Substitutions in a nanobody against a polymerase nucleotidyl transferase domain-containing protein

The target was a polymerase nucleotidyl transferase domain-containing protein with this sequence: MWYNAHMVPTLEEISEKVRPVFEKYGVTRARIFGSYARGEARPDSDVDILVSPPPSMGLFEYMDLHEQLEHELGRPVDVVSEGSINKYFRPYIMLDLKLLYEK

The starting nanobody, numbered sequentially rather than by an antibody scheme, was: EVQLLESGGGLVQPGGSLRLSCAASGRTSRIHLLAWFRQAPGKERELVSEIYNSVRINYADSVKGRFTISRDNSKNTLYLQMNSLKPEDTAVYYCNAVKLTFFGPLDYWGQGTLVTVSS

In silico complex, binder last:
Amino acid sequence: MWYNAHMVPTLEEISEKVRPVFEKYGVTRARIFGSYARGEARPDSDVDILVSPPPSMGLFEYMDLHEQLEHELGRPVDVVSEGSINKYFRPYIMLDLKLLYEK
Amino acid sequence: EVQLLESGGGLVQPGGSLRLSCAASGRTSRIHLLAWFRQAPGKERELVSEIYNSVRINYADSVKGRFTISRDNSKNTLYLQMNSLKPEDTAVYYCNAVKLTFFGPLDYWGQGTLVTVSS
């Protein structure tokens, strides 16, 4: 499949593309972490996004959200719920957060 | 869906060195944390070293300065270089990989490789 996977988008470009998706699914805040947040992303890097989803979001809504984010960004996306981070991972993730979206 | 296979264990004299390898296969994308744990007979499994997103490394106090964790992304392989080995380093060494998911972290474990340090 050919799409934008050959280029590394900027955080601003990512934010613009994901905003309508997060509005549609009721996400209240989304932050990027991992290689994109550190400025170390490569064309094959996943986009790691930490979201604050609505309390009602279940598996099907997550699958739709995930698919639409990958469609808009043209590359693999990891979507992690803020409430799903355990205390051992939180210190590592919190070091590299940058804001993508806030309602 | 992630498979981990350790190798490189064996019998070594005190003061010797070994390099452990952990080959990862399957759906290895989105692994955020890789680690080495060890378990000596009759003891609980303990963290030896971990590497978060290829940049942040942590070591147990008992191995600092003697062990070095590293990874080769082109080979999907995690390494543990163990120098100045002591009898108390005798244990089964396990590779651990953790994915962060929307619903929580997923842990994957290898079968382990035995390291014996004795005269």

All structures and effects on binding described here were computed predictions, best read as informed guesses rather than measurements.

In trial 1, L33F in the binder's CDR1 was predicted to render it neither more nor less potent at binding the target. Leucine had rested against target F89, and phenylalanine reached Y92 as well. Binder R56 also lost its close approach to the like-charged target R38. Neither change brought a clear benefit, so the starting design remained the parent, the best design so far and the basis for the next trial.

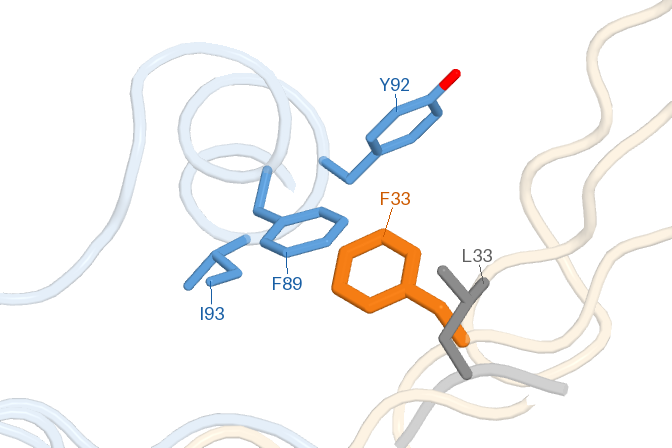
Binder L33F beside target F89, Y92 and I93, with the old side chain in gray, the new one in orange and target residues in blue. Throughout, dashed lines are the polar contacts of just the one model drawn; a bond that most other predictions lack is treated as absent in the text.

Trial 2 made Y52R in CDR2, and of the two designs, the parent was the better predicted binder. Tyrosine had lain against Y92 in a helical part of the target. The arginine variant could not be placed reliably, so its contacts were unknown. A flexible, charged side chain was probably a poor replacement for a ring on this aromatic surface.

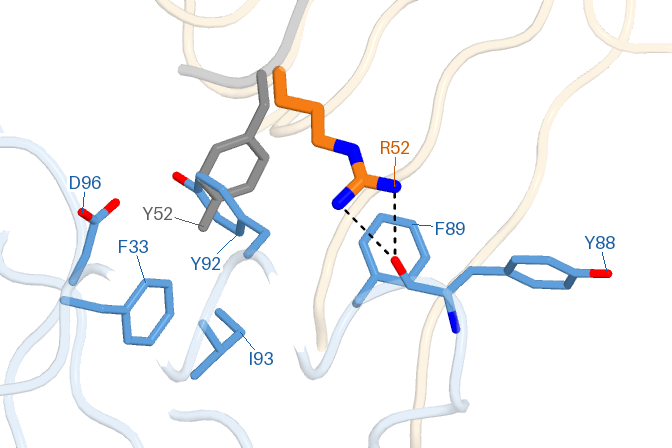
Binder Y52R with target F33, Y88, F89, Y92, I93 and D96.

In trial 3, F102M in CDR3 appeared to impair modelled binding. Phenylalanine had nestled among target V51, P53, M57, Y62, V79 and S81, with a backbone-to-backbone hydrogen bond to the strand residue V79 and another backbone hydrogen bond to S84. With methionine, no dependable bound arrangement emerged. This largely hydrophobic pocket may have needed the shape of a ring as well as a nonpolar occupant, and F102 stayed.

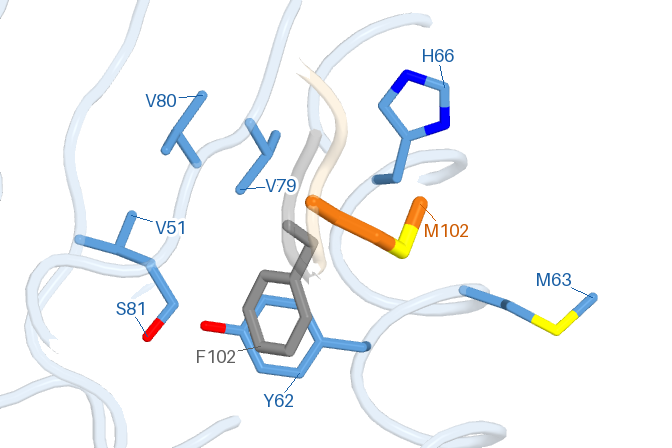
Binder F102M among target V51, Y62, V79 and S81.

Trial 4 combined N53G in CDR2 with D107E in CDR3, which seemed to leave predicted affinity where it was. Asparagine had only grazed target G34 and R38, and glycine made no lasting contact. Neither acidic residue at binder position 107 engaged the target consistently. There was apparently little to lose at either position, and the pair was not kept.

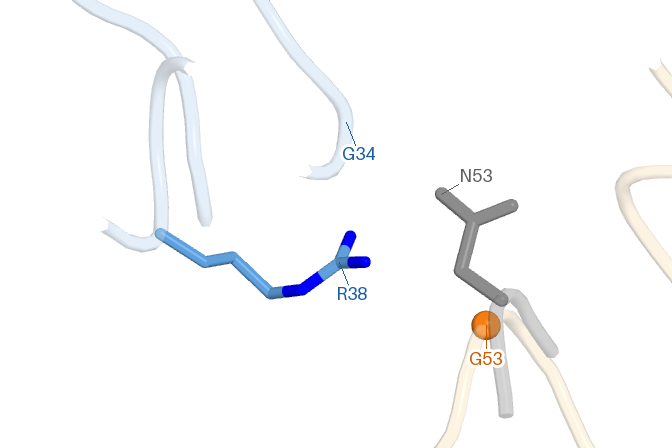
Binder N53G near target G34 and R38.

Trial 5 made Y52W, and predicted affinity went up. Tryptophan preserved the contact with target Y92 and extended it to I93, while binder E50 gained a hydrogen bond to target Y88. Unlike arginine, the larger indole kept this position aromatic, and it plausibly covered more of the helix's hydrophobic face. The variant became the parent.

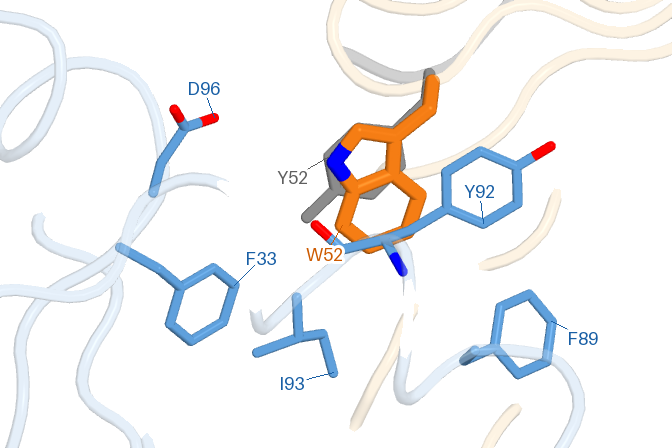
Binder Y52W with target F33, F89, Y92, I93 and D96.

Trial 6 tried F102M on this new parent, and its effect on computed binding was to reduce it sharply. Phenylalanine had held the same pocket and backbone hydrogen bonds as before, whereas the methionine variant again had no trustworthy placement. Tryptophan in CDR2 evidently did not make up for losing the ring in CDR3.

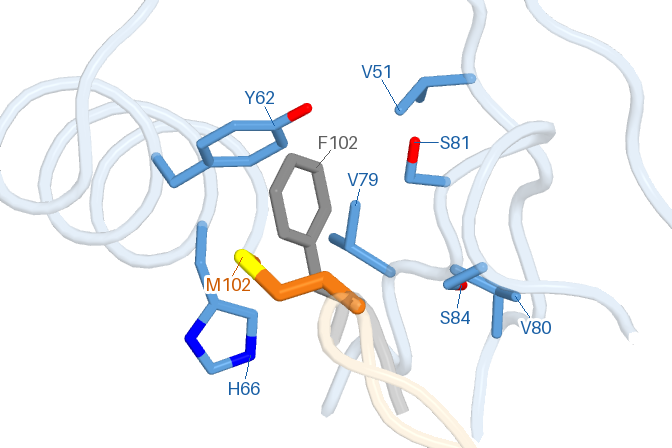
Binder F102M among target V51, Y62, V79, S81 and S84.

In trial 7, F102Y left the binder's predicted potency about the same. Tyrosine retained the backbone hydrogen bonds to target V79 and S84 and all the pocket contacts except M57. Set beside methionine, this suggested that the ring was the important feature and that an added hydroxyl was merely tolerated. The parent kept phenylalanine.

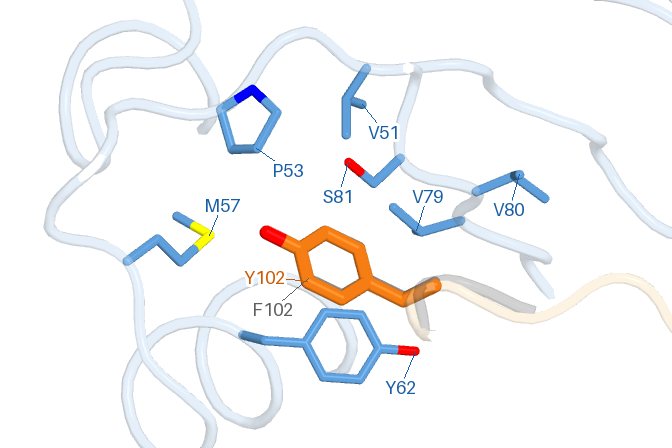
Binder F102Y among target V51, P53, M57, Y62, V79 and S81.

Trial 8 paired F102L with P105G in CDR3, and the parent was by far the better predicted binder of the two. In the parent, F102 filled its pocket and P105 leaned on target F89, but the variant's position on the target was uncertain. Leucine removed the aromatic ring, and exchanging rigid proline for glycine may have loosened the loop. Because the substitutions came together, their shares of the loss could not be separated.

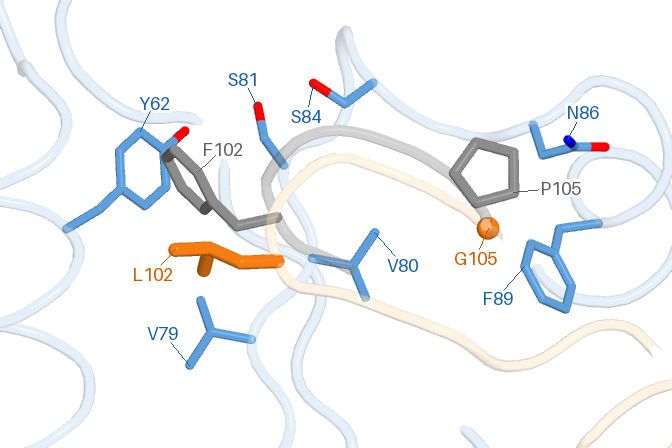
Binder F102L and P105G with target Y62, V79, S81, S84 and F89.

In trial 9, V98Y in CDR3 appeared to weaken predicted binding. Valine and tyrosine both touched target F89, and binder W52 even gained a contact with that residue, so the contacts did not explain the loss. The larger ring may have been awkward to accommodate where compact valine already fitted. V98 was retained.

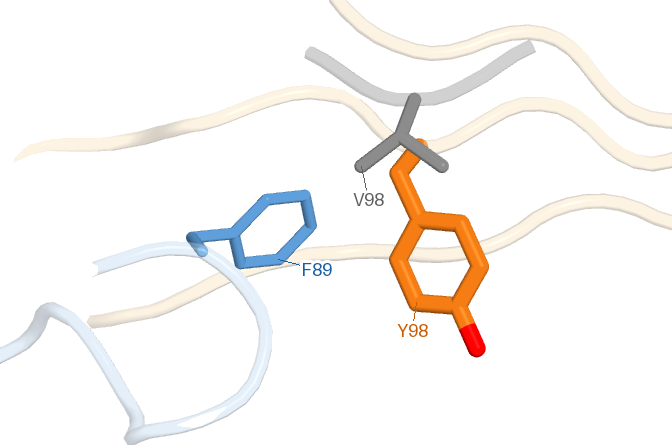
Binder V98Y beside target F89.

In trial 10, R56Q in CDR2 seemed to leave computed affinity unchanged. Arginine in this parent lay along target Y92 and L95, and glutamine did likewise. Both have methylene groups that can rest on a hydrophobic surface, which suggested that the positive charge offered little net benefit. The substitution was not carried forward.

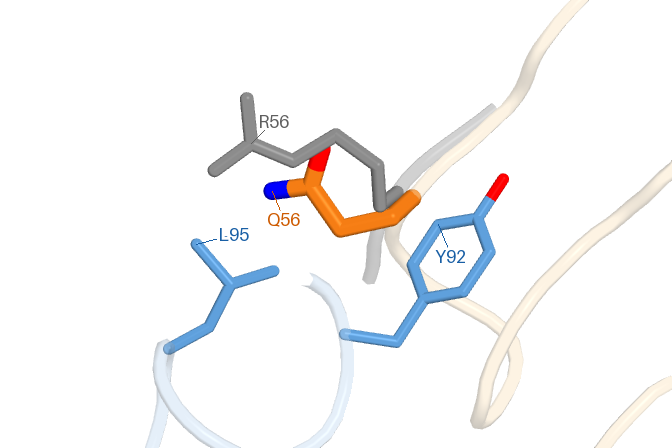
Binder R56Q beside target Y92 and L95.

Trial 11 made L100I in CDR3, and predicted affinity went down. Leucine had sat against target F89 and I93, while the isoleucine variant gave no reliable structure to compare. The two residues match in size and are both hydrophobic, but isoleucine branches closer to the backbone. Shape therefore seemed to matter here, and leucine stayed.

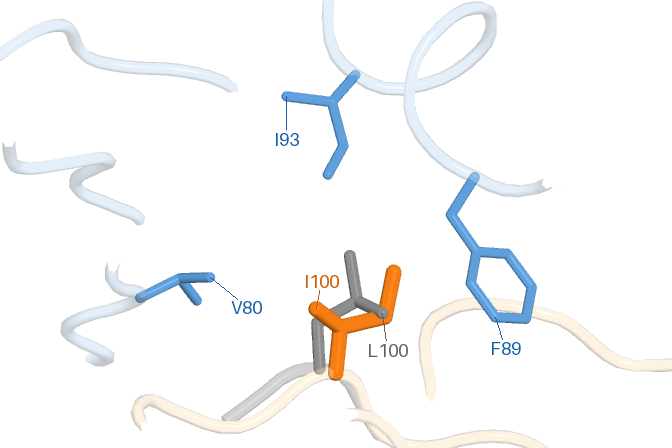
Binder L100I with target V80, F89 and I93.

In trial 12, what E50D in CDR2 did to modelled binding was reduce it. Aspartate kept the hydrogen bonds to target Y88 and Y92 but lost glutamate's close packing against Y92. Binder R30 gained packing against target D46, without rescuing the variant. Since the charge and hydrogen-bond partners were preserved, glutamate's extra methylene probably mattered for reach and fit.

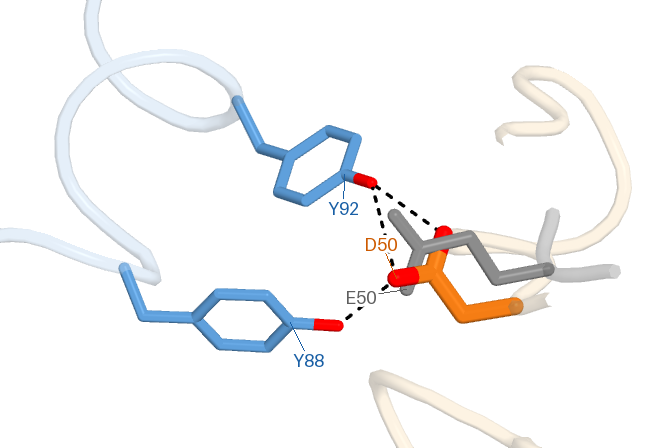
Binder E50D beside target Y88 and Y92.

In trial 13, L33K was predicted to make the binder less potent. Lysine still touched target F89, as leucine had, but binder E50 lost its hydrogen bond to target Y88. Phenylalanine had been tolerated here, so charge was a likelier problem than size, perhaps through the cost of partly burying it or through disturbing E50. The parent was unchanged.

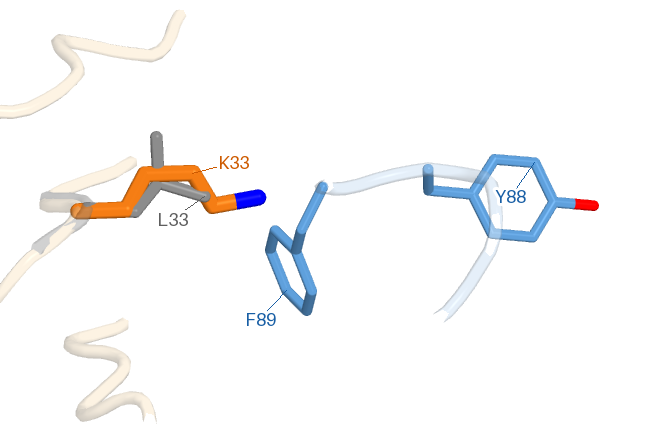
Binder L33K beside target Y88 and F89.

Trial 14 combined R30S in CDR1 with S54G in CDR2, and between parent and variant, the better predicted binder was the variant. Arginine had formed salt bridges with target D46, E70 and D78, rested against D78 and hydrogen-bonded to the backbone of V77. Serine simply hydrogen-bonded to D46 and D78. Binder position 54 had no persistent target contact before or after.

Salt bridges can be worth less than they look, because charged groups must shed water and long side chains must give up motion. Serine may have met this acidic patch at lower cost, or glycine may have eased the conformation of CDR2. Neither was tested alone, and both entered the new parent.

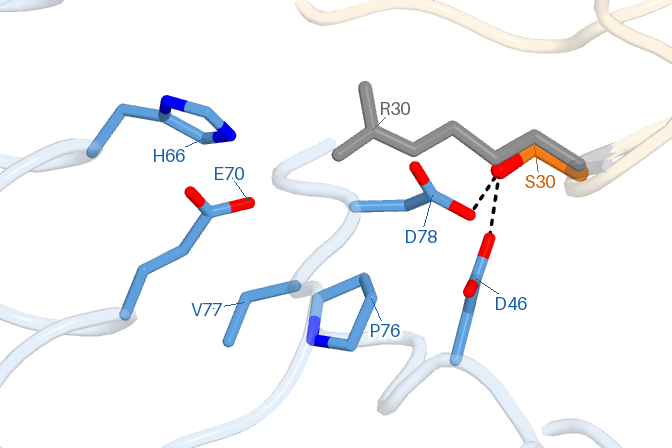
Binder R30S with target D46, E70, V77 and D78.

In trial 15, L33E and L100R together appeared to impair predicted binding severely. Both leucines had contacted target F89, and binder L100 had also met V80 and I93. The variant sat differently on the target, with its E33 only brushing M63 and its R100 lying against D78. Placing charges against a hydrophobic patch probably disfavored the original arrangement, although neither substitution could be blamed individually. Both were dropped.

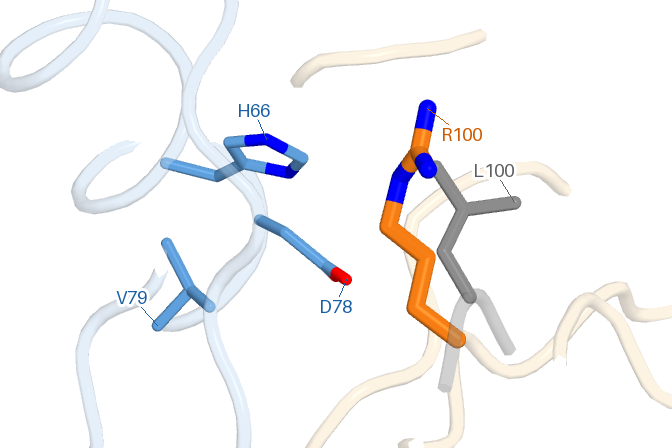
Binder L100R near target H66, D78 and V79, with the old binder laid onto the new pose.

In trial 16, R56Y seemed to leave predicted affinity higher. Arginine had contacted target Y92 and L95. Tyrosine instead lay against L95 and the adjoining loop residue D96, and hydrogen-bonded to D96. Elsewhere, binder L33 lost its contact with target F89. As glutamine had made no clear difference, removing the charge was unlikely to be the whole explanation, and a rigid ring with a hydrogen-bonding tip plausibly suited this mixed surface. The variant became the parent.

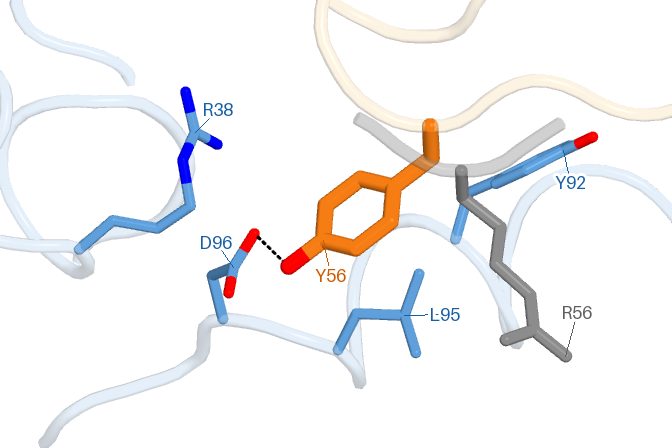
Binder R56Y with target R38, Y92, L95 and D96.

Trial 17 applied F102M to this parent, and computed affinity fell. This time the methionine could be placed. It touched target P53, M57, Y62 and S81, kept the backbone hydrogen bonds to V79 and S84, and added one to S81, while binder L33 regained its contact with target F89. However, it lacked phenylalanine's packing against target V51 and V79. Incomplete filling of the pocket was thus a plausible cause, consistent with the earlier results at this position, and F102 stayed.

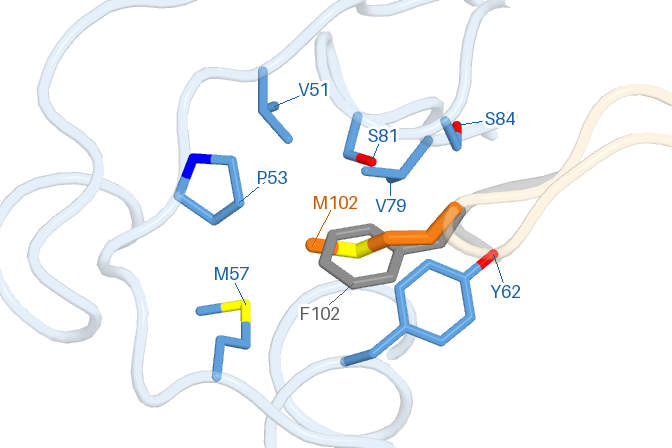
Binder F102M among target V51, P53, M57, Y62, V79, S81 and S84.

The best design overall came from trial 16 and carried R30S, Y52W, S54G and R56Y. It was predicted to bind far better than the starting nanobody, with moderate confidence in the modelled interface.

Its sequence was: EVQLLESGGGLVQPGGSLRLSCAASGRTSSIHLLAWFRQAPGKERELVSEIWNGVYINYADSVKGRFTISRDNSKNTLYLQMNSLKPEDTAVYYCNAVKLTFFGPLDYWGQGTLVTVSS

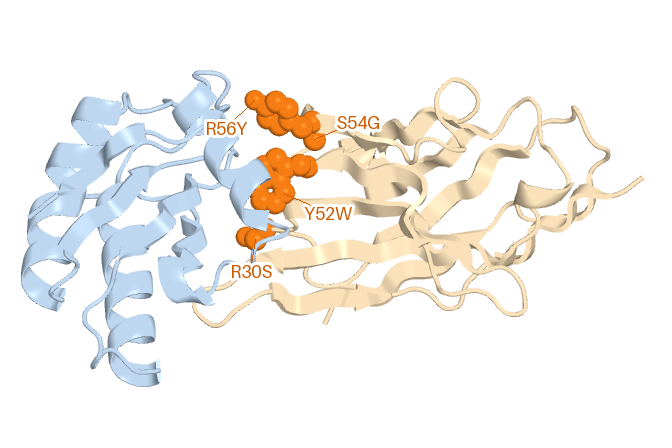
The whole final complex, with the target in pale blue, the binder in pale orange and side chains that differ from the start as orange spheres.

Taken together, the predictions favored a binder anchored by a hydrophobic CDR3. Position 102 called for phenylalanine or tyrosine in the pocket around target V51, Y62 and V79, with its backbone bonded to the target strand. Leucine at 100 and compact valine at 98 suited the surface around target F89. Binder P105 also met F89, and F103 covered target L59 and Y62, though neither was varied on its own.

In CDR2, the predictions favored tryptophan at 52 against target F33, Y92 and I93, glutamate at 50 reaching target Y88 and Y92, and tyrosine at 56 beside target L95 and D96. In CDR1, a small polar serine at 30 suited target D46 and D78, at least when accompanied by glycine at 54, and position 33 accepted leucine or phenylalanine. The predictions argued against introducing charges toward the target's hydrophobic helical face, removing the ring at 102, shortening the acid at 50, putting a bulky ring at 98 or moving the branch point at 100.